# Design review: a minibinder against Lacticaseibacillus N-acetyltransferase GCN5

The starting design is a 69-residue, three-helix minibinder against the N-acetyltransferase GCN5 from Lacticaseibacillus. Its first helix lies along a target strand and loop, its third rests against a helical surface, and its second spans both regions.

Target sequence: MTNTITRITKADIPTLVQMARTTFANTFNANTAPDDMHAFLDTAYSPDQLTAELMTPGTSFWFVNVDGTPAGYLKLNVDDAVTSDVKATNALELERIYILPAFKRHGLGTLLFNHAVHMAQQLHKDTIALGVWEHNEPAKAFYAKHHFHKVGEHAFVVGNDPQRDWLMEAPVPQPR

Starting binder sequence: LKGKKFTKEVLKELRERFEKAFKGVKDDPEFYREVYKHIVTSLKAGNSDLAEKLFEEQAKKAAERKAKQ

Predicted complex (target, then binder):
Amino acid sequence: MTNTITRITKADIPTLVQMARTTFANTFNANTAPDDMHAFLDTAYSPDQLTAELMTPGTSFWFVNVDGTPAGYLKLNVDDAVTSDVKATNALELERIYILPAFKRHGLGTLLFNHAVHMAQQLHKDTIALGVWEHNEPAKAFYAKHHFHKVGEHAFVVGNDPQRDWLMEAPVPQPR
Amino acid sequence: LKGKKFTKEVLKELRERFEKAFKGVKDDPEFYREVYKHIVTSLKAGNSDLAEKLFEEQAKKAAERKAKQ
């Protein structure tokens, strides 16, 4: 089994579209009406939208591949592409990290995360930043193991129940 | 949202509109949180037409669901 990481280009948009739709639906489909999910995916993960995201200065997308087959993807933001929620001034933002269901539990998430660290080092960033839903305990545990700490939160109200994203940061390890 | 640039002022207006439009929705708050985040992403990417389409589509569906609750 040979794992590689490759930068996503415009030629990869059809593959990225299908992967992003699959991973998002698998993550959020348990309680979402099918029609709402389909409408969302057709708009938010359209070829036009993902092309616009890919072409945004400071944004990059990456595949992790297993024996040449794309198995997951990573979205990174730097500079002006970093969201306004990020508090650090010299950060690489890890916006999306997803693995196709068939490839989960093969350590591929760690490979993509390590690539994000490598990119932060290459780009001379001090901090890796991300948001995680307050109830996503597996993701919170993963990031705690990688020295992330909570630096804030964004409350977001749906119905009458506030929902919170944790804003988390970790220092970028210095190269050995 | 159409023709608007990605600024802190636009984000504040978007958040206020979004919370008002989705007030009273009783199910799946984590999905609608992701809807909000993707609208912001579309604005960051310069695709304000698609950001508005996404907002209006999901607000319409939320209103229909609230009417049936």
């Amino acid at each position: 089994m040979t794992n590689t990481i490759t930068r996503i280009t415009k030629a990869d948009i059809p593959t990225l579209v299908q992967m992003a739709r699959t991973t998002f639906a698998n993550t959020f489909n348990a309680n979402t009406a099918p029609d709402d999910m389909h409408a969302f995916l057709d708009t938010a993960y359209s070829p036009d939208q993902l092309t616009a995201e890919l072409m945004t200065p400071g944004t990059s997308f990456w595949f992790v591949n297993v024996d040449g087959t794309p198995a997951g993807y990573l979205k990174l933001n730097v500079d002006d592409a970093v969201t306004s929620d990020v508090k650090a001034t010299n950060a690489l933002e890890l916006e999306r990290i997803y693995i196709l269901p068939a490839f989960k539990r093969h350590g591929l998430g760690t490979l993509l995360f390590n690539h994000a660290v490598h990119m932060a080092q290459q780009l001379h960033k001090d901090t890796i930043a991300l948001g995680v839903w307050e109830h996503n305990e597996p993701a919170k545990a993963f990031y705690a193991k990688h020295h992330f700490h909570k630096v804030g939160e964004h409350a977001f109200v749906v119905g009458n129940d506030p929902q919170r994203d944790w804003l988390m940061e970790a220092p970028v390890p210095q190269p050995r | 949202l159409k023709g608007k640039k990605f600024t802190k002022e636009v984000l504040k207006e978007l958040r206020e509109r979004f919370e008002k439009a989705f007030k009273g929705v009783k199910d799946d708050p984590e999905f609608y949180r992701e809807v909000y985040k993707h609208i912001v992403t579309s604005l960051k990417a310069g695709n304000s037409d698609l950001a508005e389409k996404l907002f209006e589509e999901q607000a319409k569906k939320a209103a229909e669901r609230k009417a049936k609750q």

All structures and effects on binding described here are computed predictions, not measurements.

## Variant 1: D28N, P29T

Binder loop residue D28 touches target N31 and hydrogen-bonds to T32, while P29 opens helix 2 against target V158 and Q163. For this variant, binding probably improves, and it becomes the baseline. N28 only grazes the target and T29 keeps just V158, so the contacts do not explain the gain.

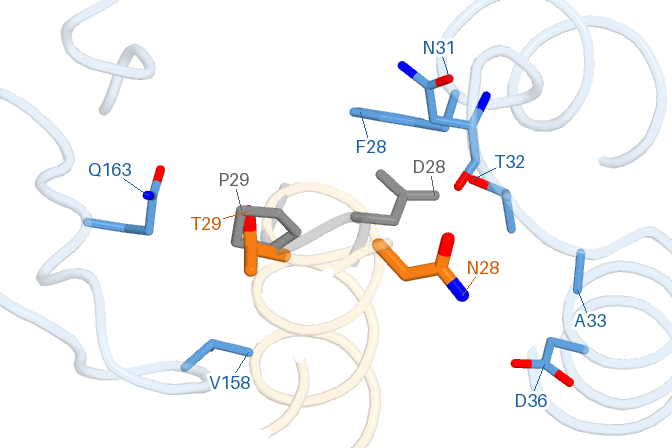
D28N and P29T near target N31, T32, V158 and Q163, with old side chains gray, new ones orange and target residues blue. Throughout, dashed lines are the polar contacts of just the one model drawn; the text follows the consensus of the predictions, so the two can differ.

## Variant 2: F18M, F22Y, K61I, R65D

Binder F18 rests on target F156, F22 shares a backbone hydrogen bond with target G159, and K61 and R65 meet target D36, the arginine through a salt bridge. This set seems to hurt predicted binding and is dropped. Y22 adds packing, but D65 puts a negative charge beside target D36, a plausible source of repulsion.

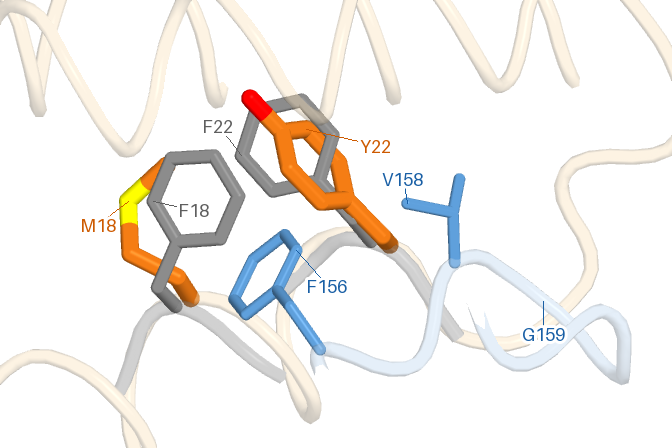
F22Y and F18M beside target F156, V158 and G159.

## Variant 3: L1M, R15K, S42M, E57Y

Binder L1 has no lasting contact. R15 hydrogen-bonds to target H154 and A155, S42 to target Q49, and E57 to target T43. Introduced into the baseline, these mutations produce a large predicted gain in binding, and all are carried forward.

M42 now packs against target T43, A44 and Q49, and Y57 against target A39. K15 keeps the bond to A155 and trades H154 for F156, while M1 stays off the interface. Covering the target's helical surface with larger, less polar side chains may be what helps, though no mutation is tested alone.

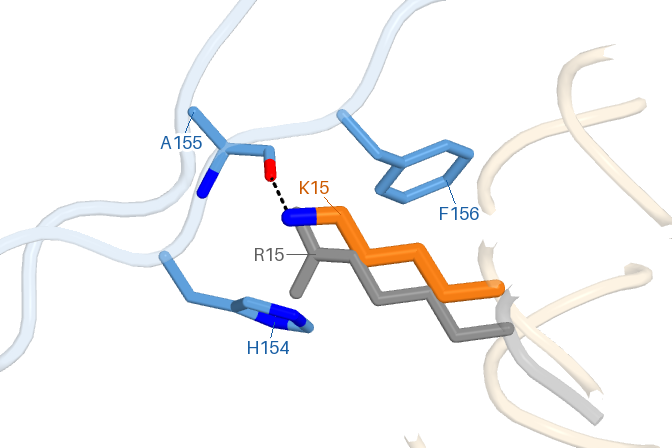
R15K beside target H154, A155 and F156.

## Variant 4: F18Y, R33K, K44D, A45I

Binder F18 touches target F156, R33 pairs with target D165, K44 bonds to the backbone of target A81, and A45 meets target A52. Carrying these mutations, the design is probably a weaker binder than the baseline, which stands. K33 keeps the salt bridge and I45 adds target E53, but Y18 and D44 lose steady contact, which may account for the decline.

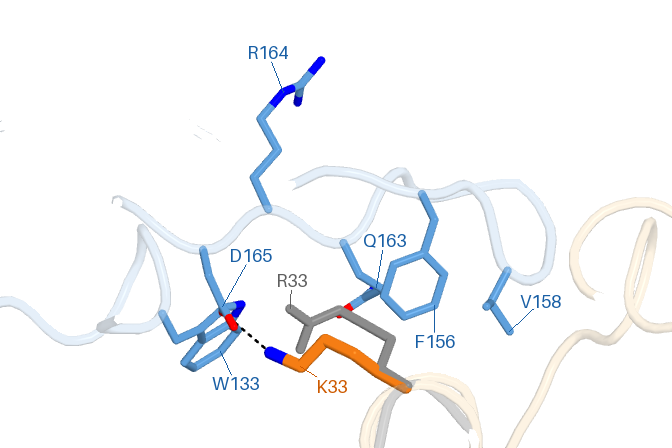
R33K among target W133, F156, Q163 and D165.

## Variant 5: F18K, T29I, E34L, Y36T

Binder F18 and Y36 both lean on target F156, T29 on target V158, and E34 on target F24 and F28. In this binder, the set sharply reduces predicted binding and is discarded. K18 leaves F156, the smaller T36 still reaches it, and L34 loses F24. Thinner packing around the target's aromatic rings is a likely cause.

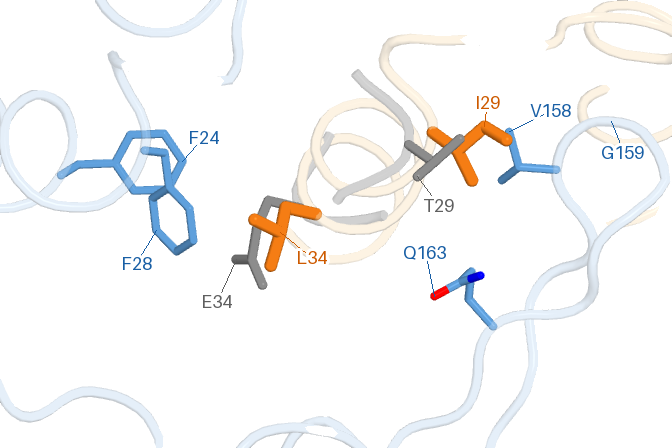
E34L and T29I near target F24, F28, V158 and Q163.

## Variant 6: G24N, N28I

In the binder's loop, G24 makes a backbone hydrogen bond with target G159, and N28 skims target N31 to A33 and D36. For this variant, binding probably deteriorates severely, so the baseline stays. The binder cannot be placed reliably. The loop may need a backbone shape that glycine allows, or may not accommodate a branched isoleucine.

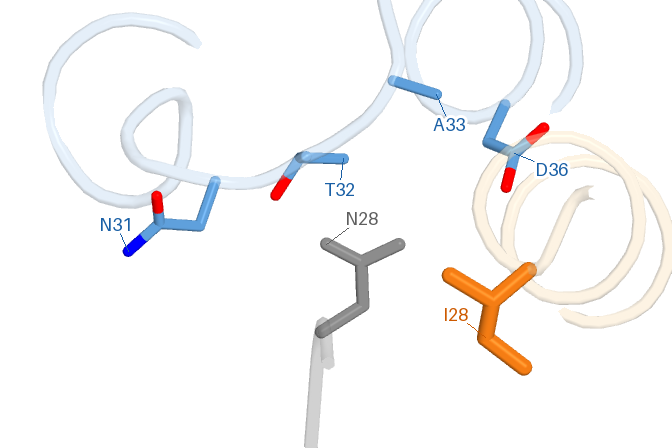
N28I, laid onto the baseline's pose, near target N31, T32, A33 and D36.

## Variant 7: E34Q, K44R

Binder E34 lies against target F24 and F28, and K44 bonds to the backbone of target A81. The pair seems neutral for predicted binding and is not kept. Q34 touches the same rings, and R44 bonds to the backbone of target D80 instead. Position 34 apparently does not need its charge.

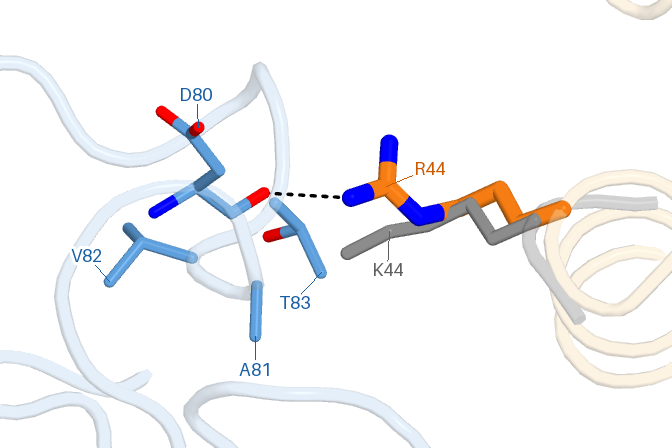
K44R beside target D80 to T83.

## Variant 8: F31N, M42Y

Binder F31 nestles among target F24, T32, D36, M37 and F40, while M42 covers target T43, A44 and Q49. Introduced into the baseline, the pair produces a large predicted loss in binding and is dropped. No dependable binding arrangement emerges. A small polar asparagine would fill the largely hydrophobic pocket poorly, and a rigid tyrosine may not fit where methionine does.

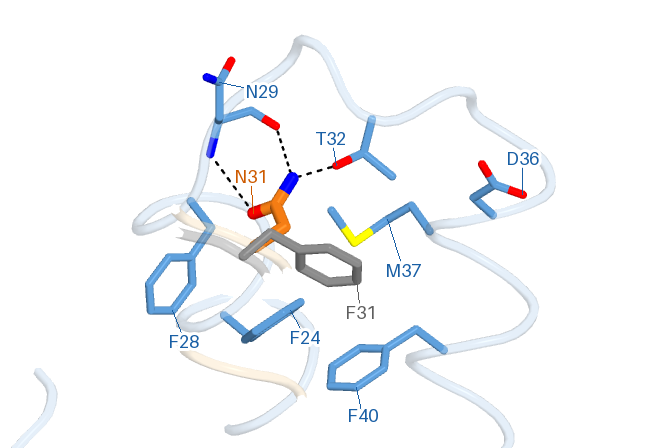
F31N among target F24, T32, D36, M37 and F40.

## Variant 9: F31R, M42Q, Y57F, Q58K

Binder F31 and M42 occupy the sites just described, Y57 touches target A39, and Q58 bonds to the backbone of target D36. Carrying this set, the design is probably a far weaker binder, and the baseline holds. Its placement is uncertain. Burying a charge at position 31 is a likely cost, but the other mutations may contribute.

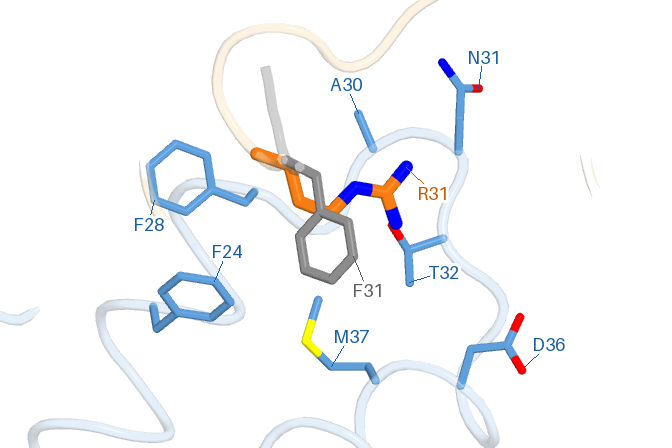
F31R near target F24, F28, T32, D36 and M37.

## Variant 10: E19Q, V25S, E30L, K61R

Binder E19 contacts target F156 and V157, V25 brushes target V158 to N160, E30 lies on target F28 and W133, and K61 on target D36. In this binder, the mutations are not expected to alter binding, and none is adopted. S25 gains a backbone bond to target N160, and R61 takes over the D36 salt bridge from binder R65. Reduced contact at Q19 and L30 may offset any benefit.

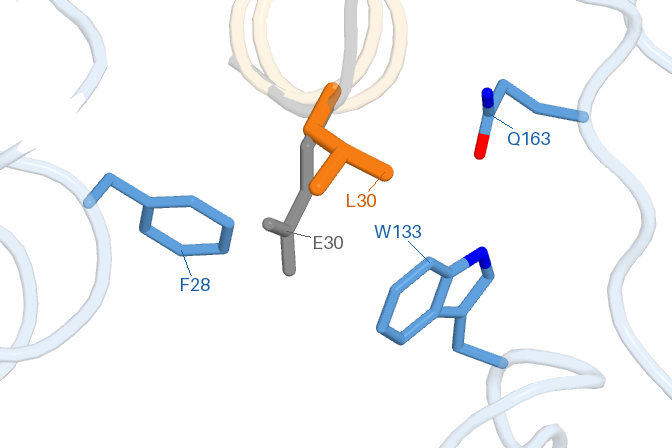
E30L beside target F28, W133 and Q163.

## Variant 11: R33E, Y36Q

Binder R33 and Y36 both press on target F156, and R33 also forms a salt bridge with target D165. For this variant, binding probably deteriorates greatly, and it is set aside. With no trustworthy pose, the reason is inferred: E33 would face a like charge, and Q36 removes an aromatic partner of F156.

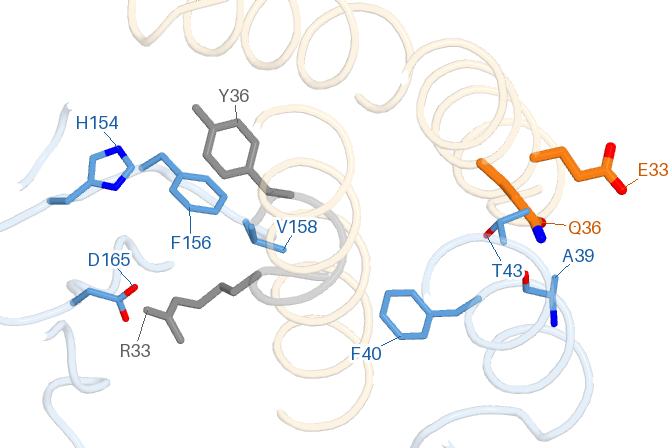
R33E and Y36Q, laid onto the baseline's pose, with target F156, V158 and D165.

## Variant 12: K15R, N28D, T29P, K61R

Binder K15 contacts target A155 and F156, N28 lies loosely by target T32, T29 touches target V158, and K61 touches target D36. The set seems binding-neutral in prediction, leaving the baseline in place. R15 and D28 regain hydrogen bonds to target H154 and T32, and R61 pairs with D36. Since this undoes variant 1 without evident cost, that earlier gain may depend on context or be compensated here.

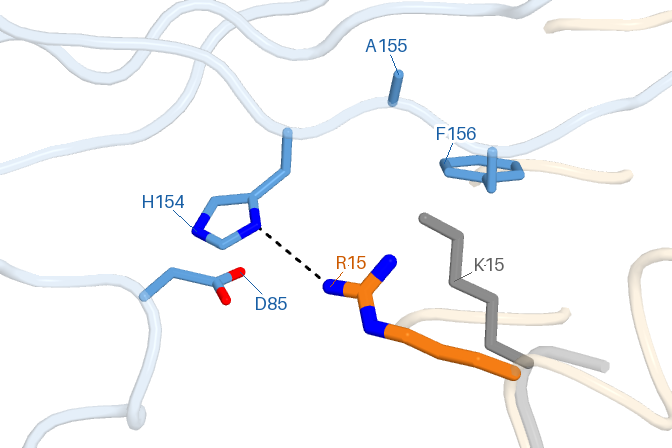
K15R near target D85, H154, A155 and F156.

## Variant 13: K23H, V25A

Binder K23 and V25 make only glancing contact with the target loop around G159. Introduced into the baseline, the pair produces no net change in predicted binding and is not retained. H23 and A25 remain peripheral, which probably explains the tolerance, although binder G24 loses its bond to G159.

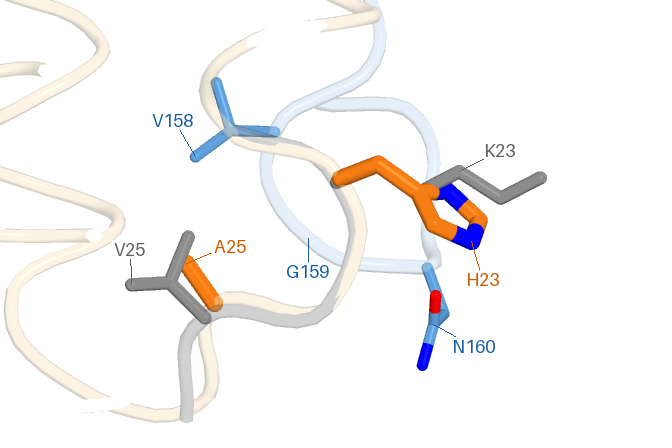
V25A and K23H beside target V158, G159 and N160.

## Variant 14: R33F, H38M

Binder R33 pairs with target D165, while H38 sits among target F24, F40, A44 and Y45 and hydrogen-bonds to that tyrosine. Carrying both mutations, the design probably binds far more weakly than the baseline and is dropped. Its position on the target is unresolved. Neither replacement can reproduce the original polar interaction, and either loss could be responsible.

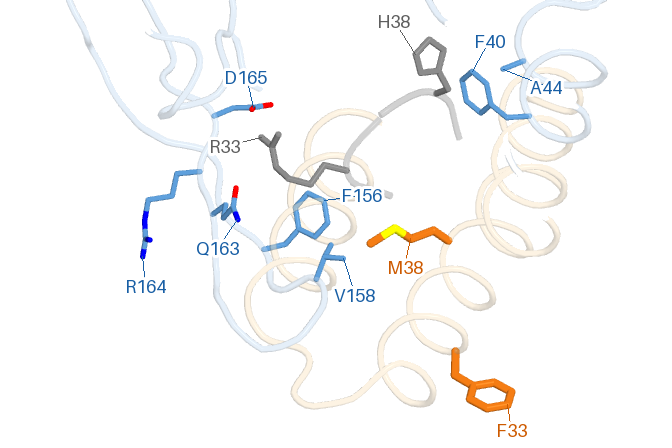
R33F and H38M, laid onto the baseline's pose, with target F40, A44, F156 and D165.

## Variant 15: N28A, Q58M

Binder N28 lightly touches the target around T32, and Q58 bonds to the backbone of target D36. In this binder, the pair leaves predicted binding about the same and is not carried forward. A28 just reaches target N31, while M58 packs against target D36 and F40, perhaps making up for the lost hydrogen bond.

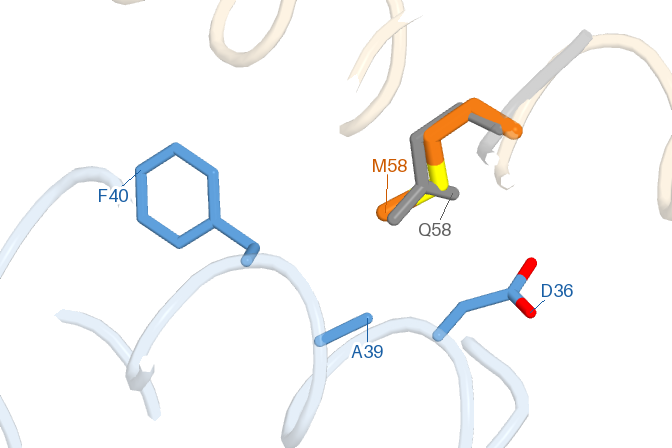
Q58M beside target D36, A39 and F40.

## Variant 16: E34Y, K61M

Binder E34 rests on target F24 and F28, and K61 on target D36. For this variant, binding probably deteriorates steeply, and the baseline is retained. No reliable complex is obtained. Tyrosine may be too bulky for a site that accepts glutamine, and M61 removes a positive charge near D36.

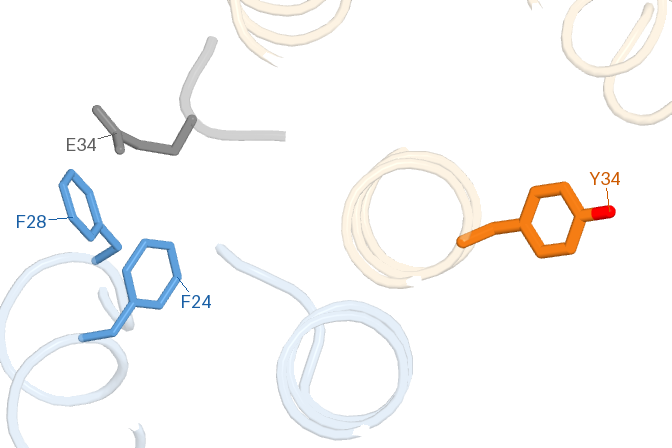
E34Y, laid onto the baseline's pose, beside target F24 and F28.

## The final design and what the target wants

The best design is variant 3, which carries L1M, R15K, D28N, P29T, S42M and E57Y. It is predicted to bind far better than the starting design, with a confidently modelled interface.

Final binder sequence: MKGKKFTKEVLKELKERFEKAFKGVKDNTEFYREVYKHIVTMLKAGNSDLAEKLFEYQAKKAAERKAKQ

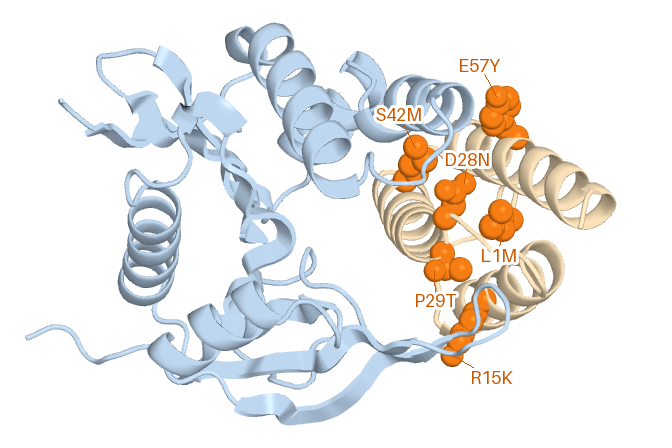
The final complex, with the target pale blue, the binder pale orange and side chains that differ from the start as orange spheres.

Because mutations always come in groups, preferences at single positions are inferences. The predictions favor an interface centered on binder helix 2: phenylalanine at 31 in the pocket lined by target F24, M37 and F40, a positive side chain at 33 facing target D165, glutamate or glutamine at 34, and histidine at 38 bonding to target Y45. On either side, they favor binder F18 and Y36 against target F156, M42 and Y57 on the helical surface, and positive charge at 61 and 65 near target D36.

Binder positions 19, 23, 25, 30 and 58 appear to tolerate some change. The predictions disfavor designs that put acidic residues opposite target D36 or D165, polar or charged residues at binder position 31, or leucine or tyrosine at 34, as well as those that combine G24N with N28I in the loop.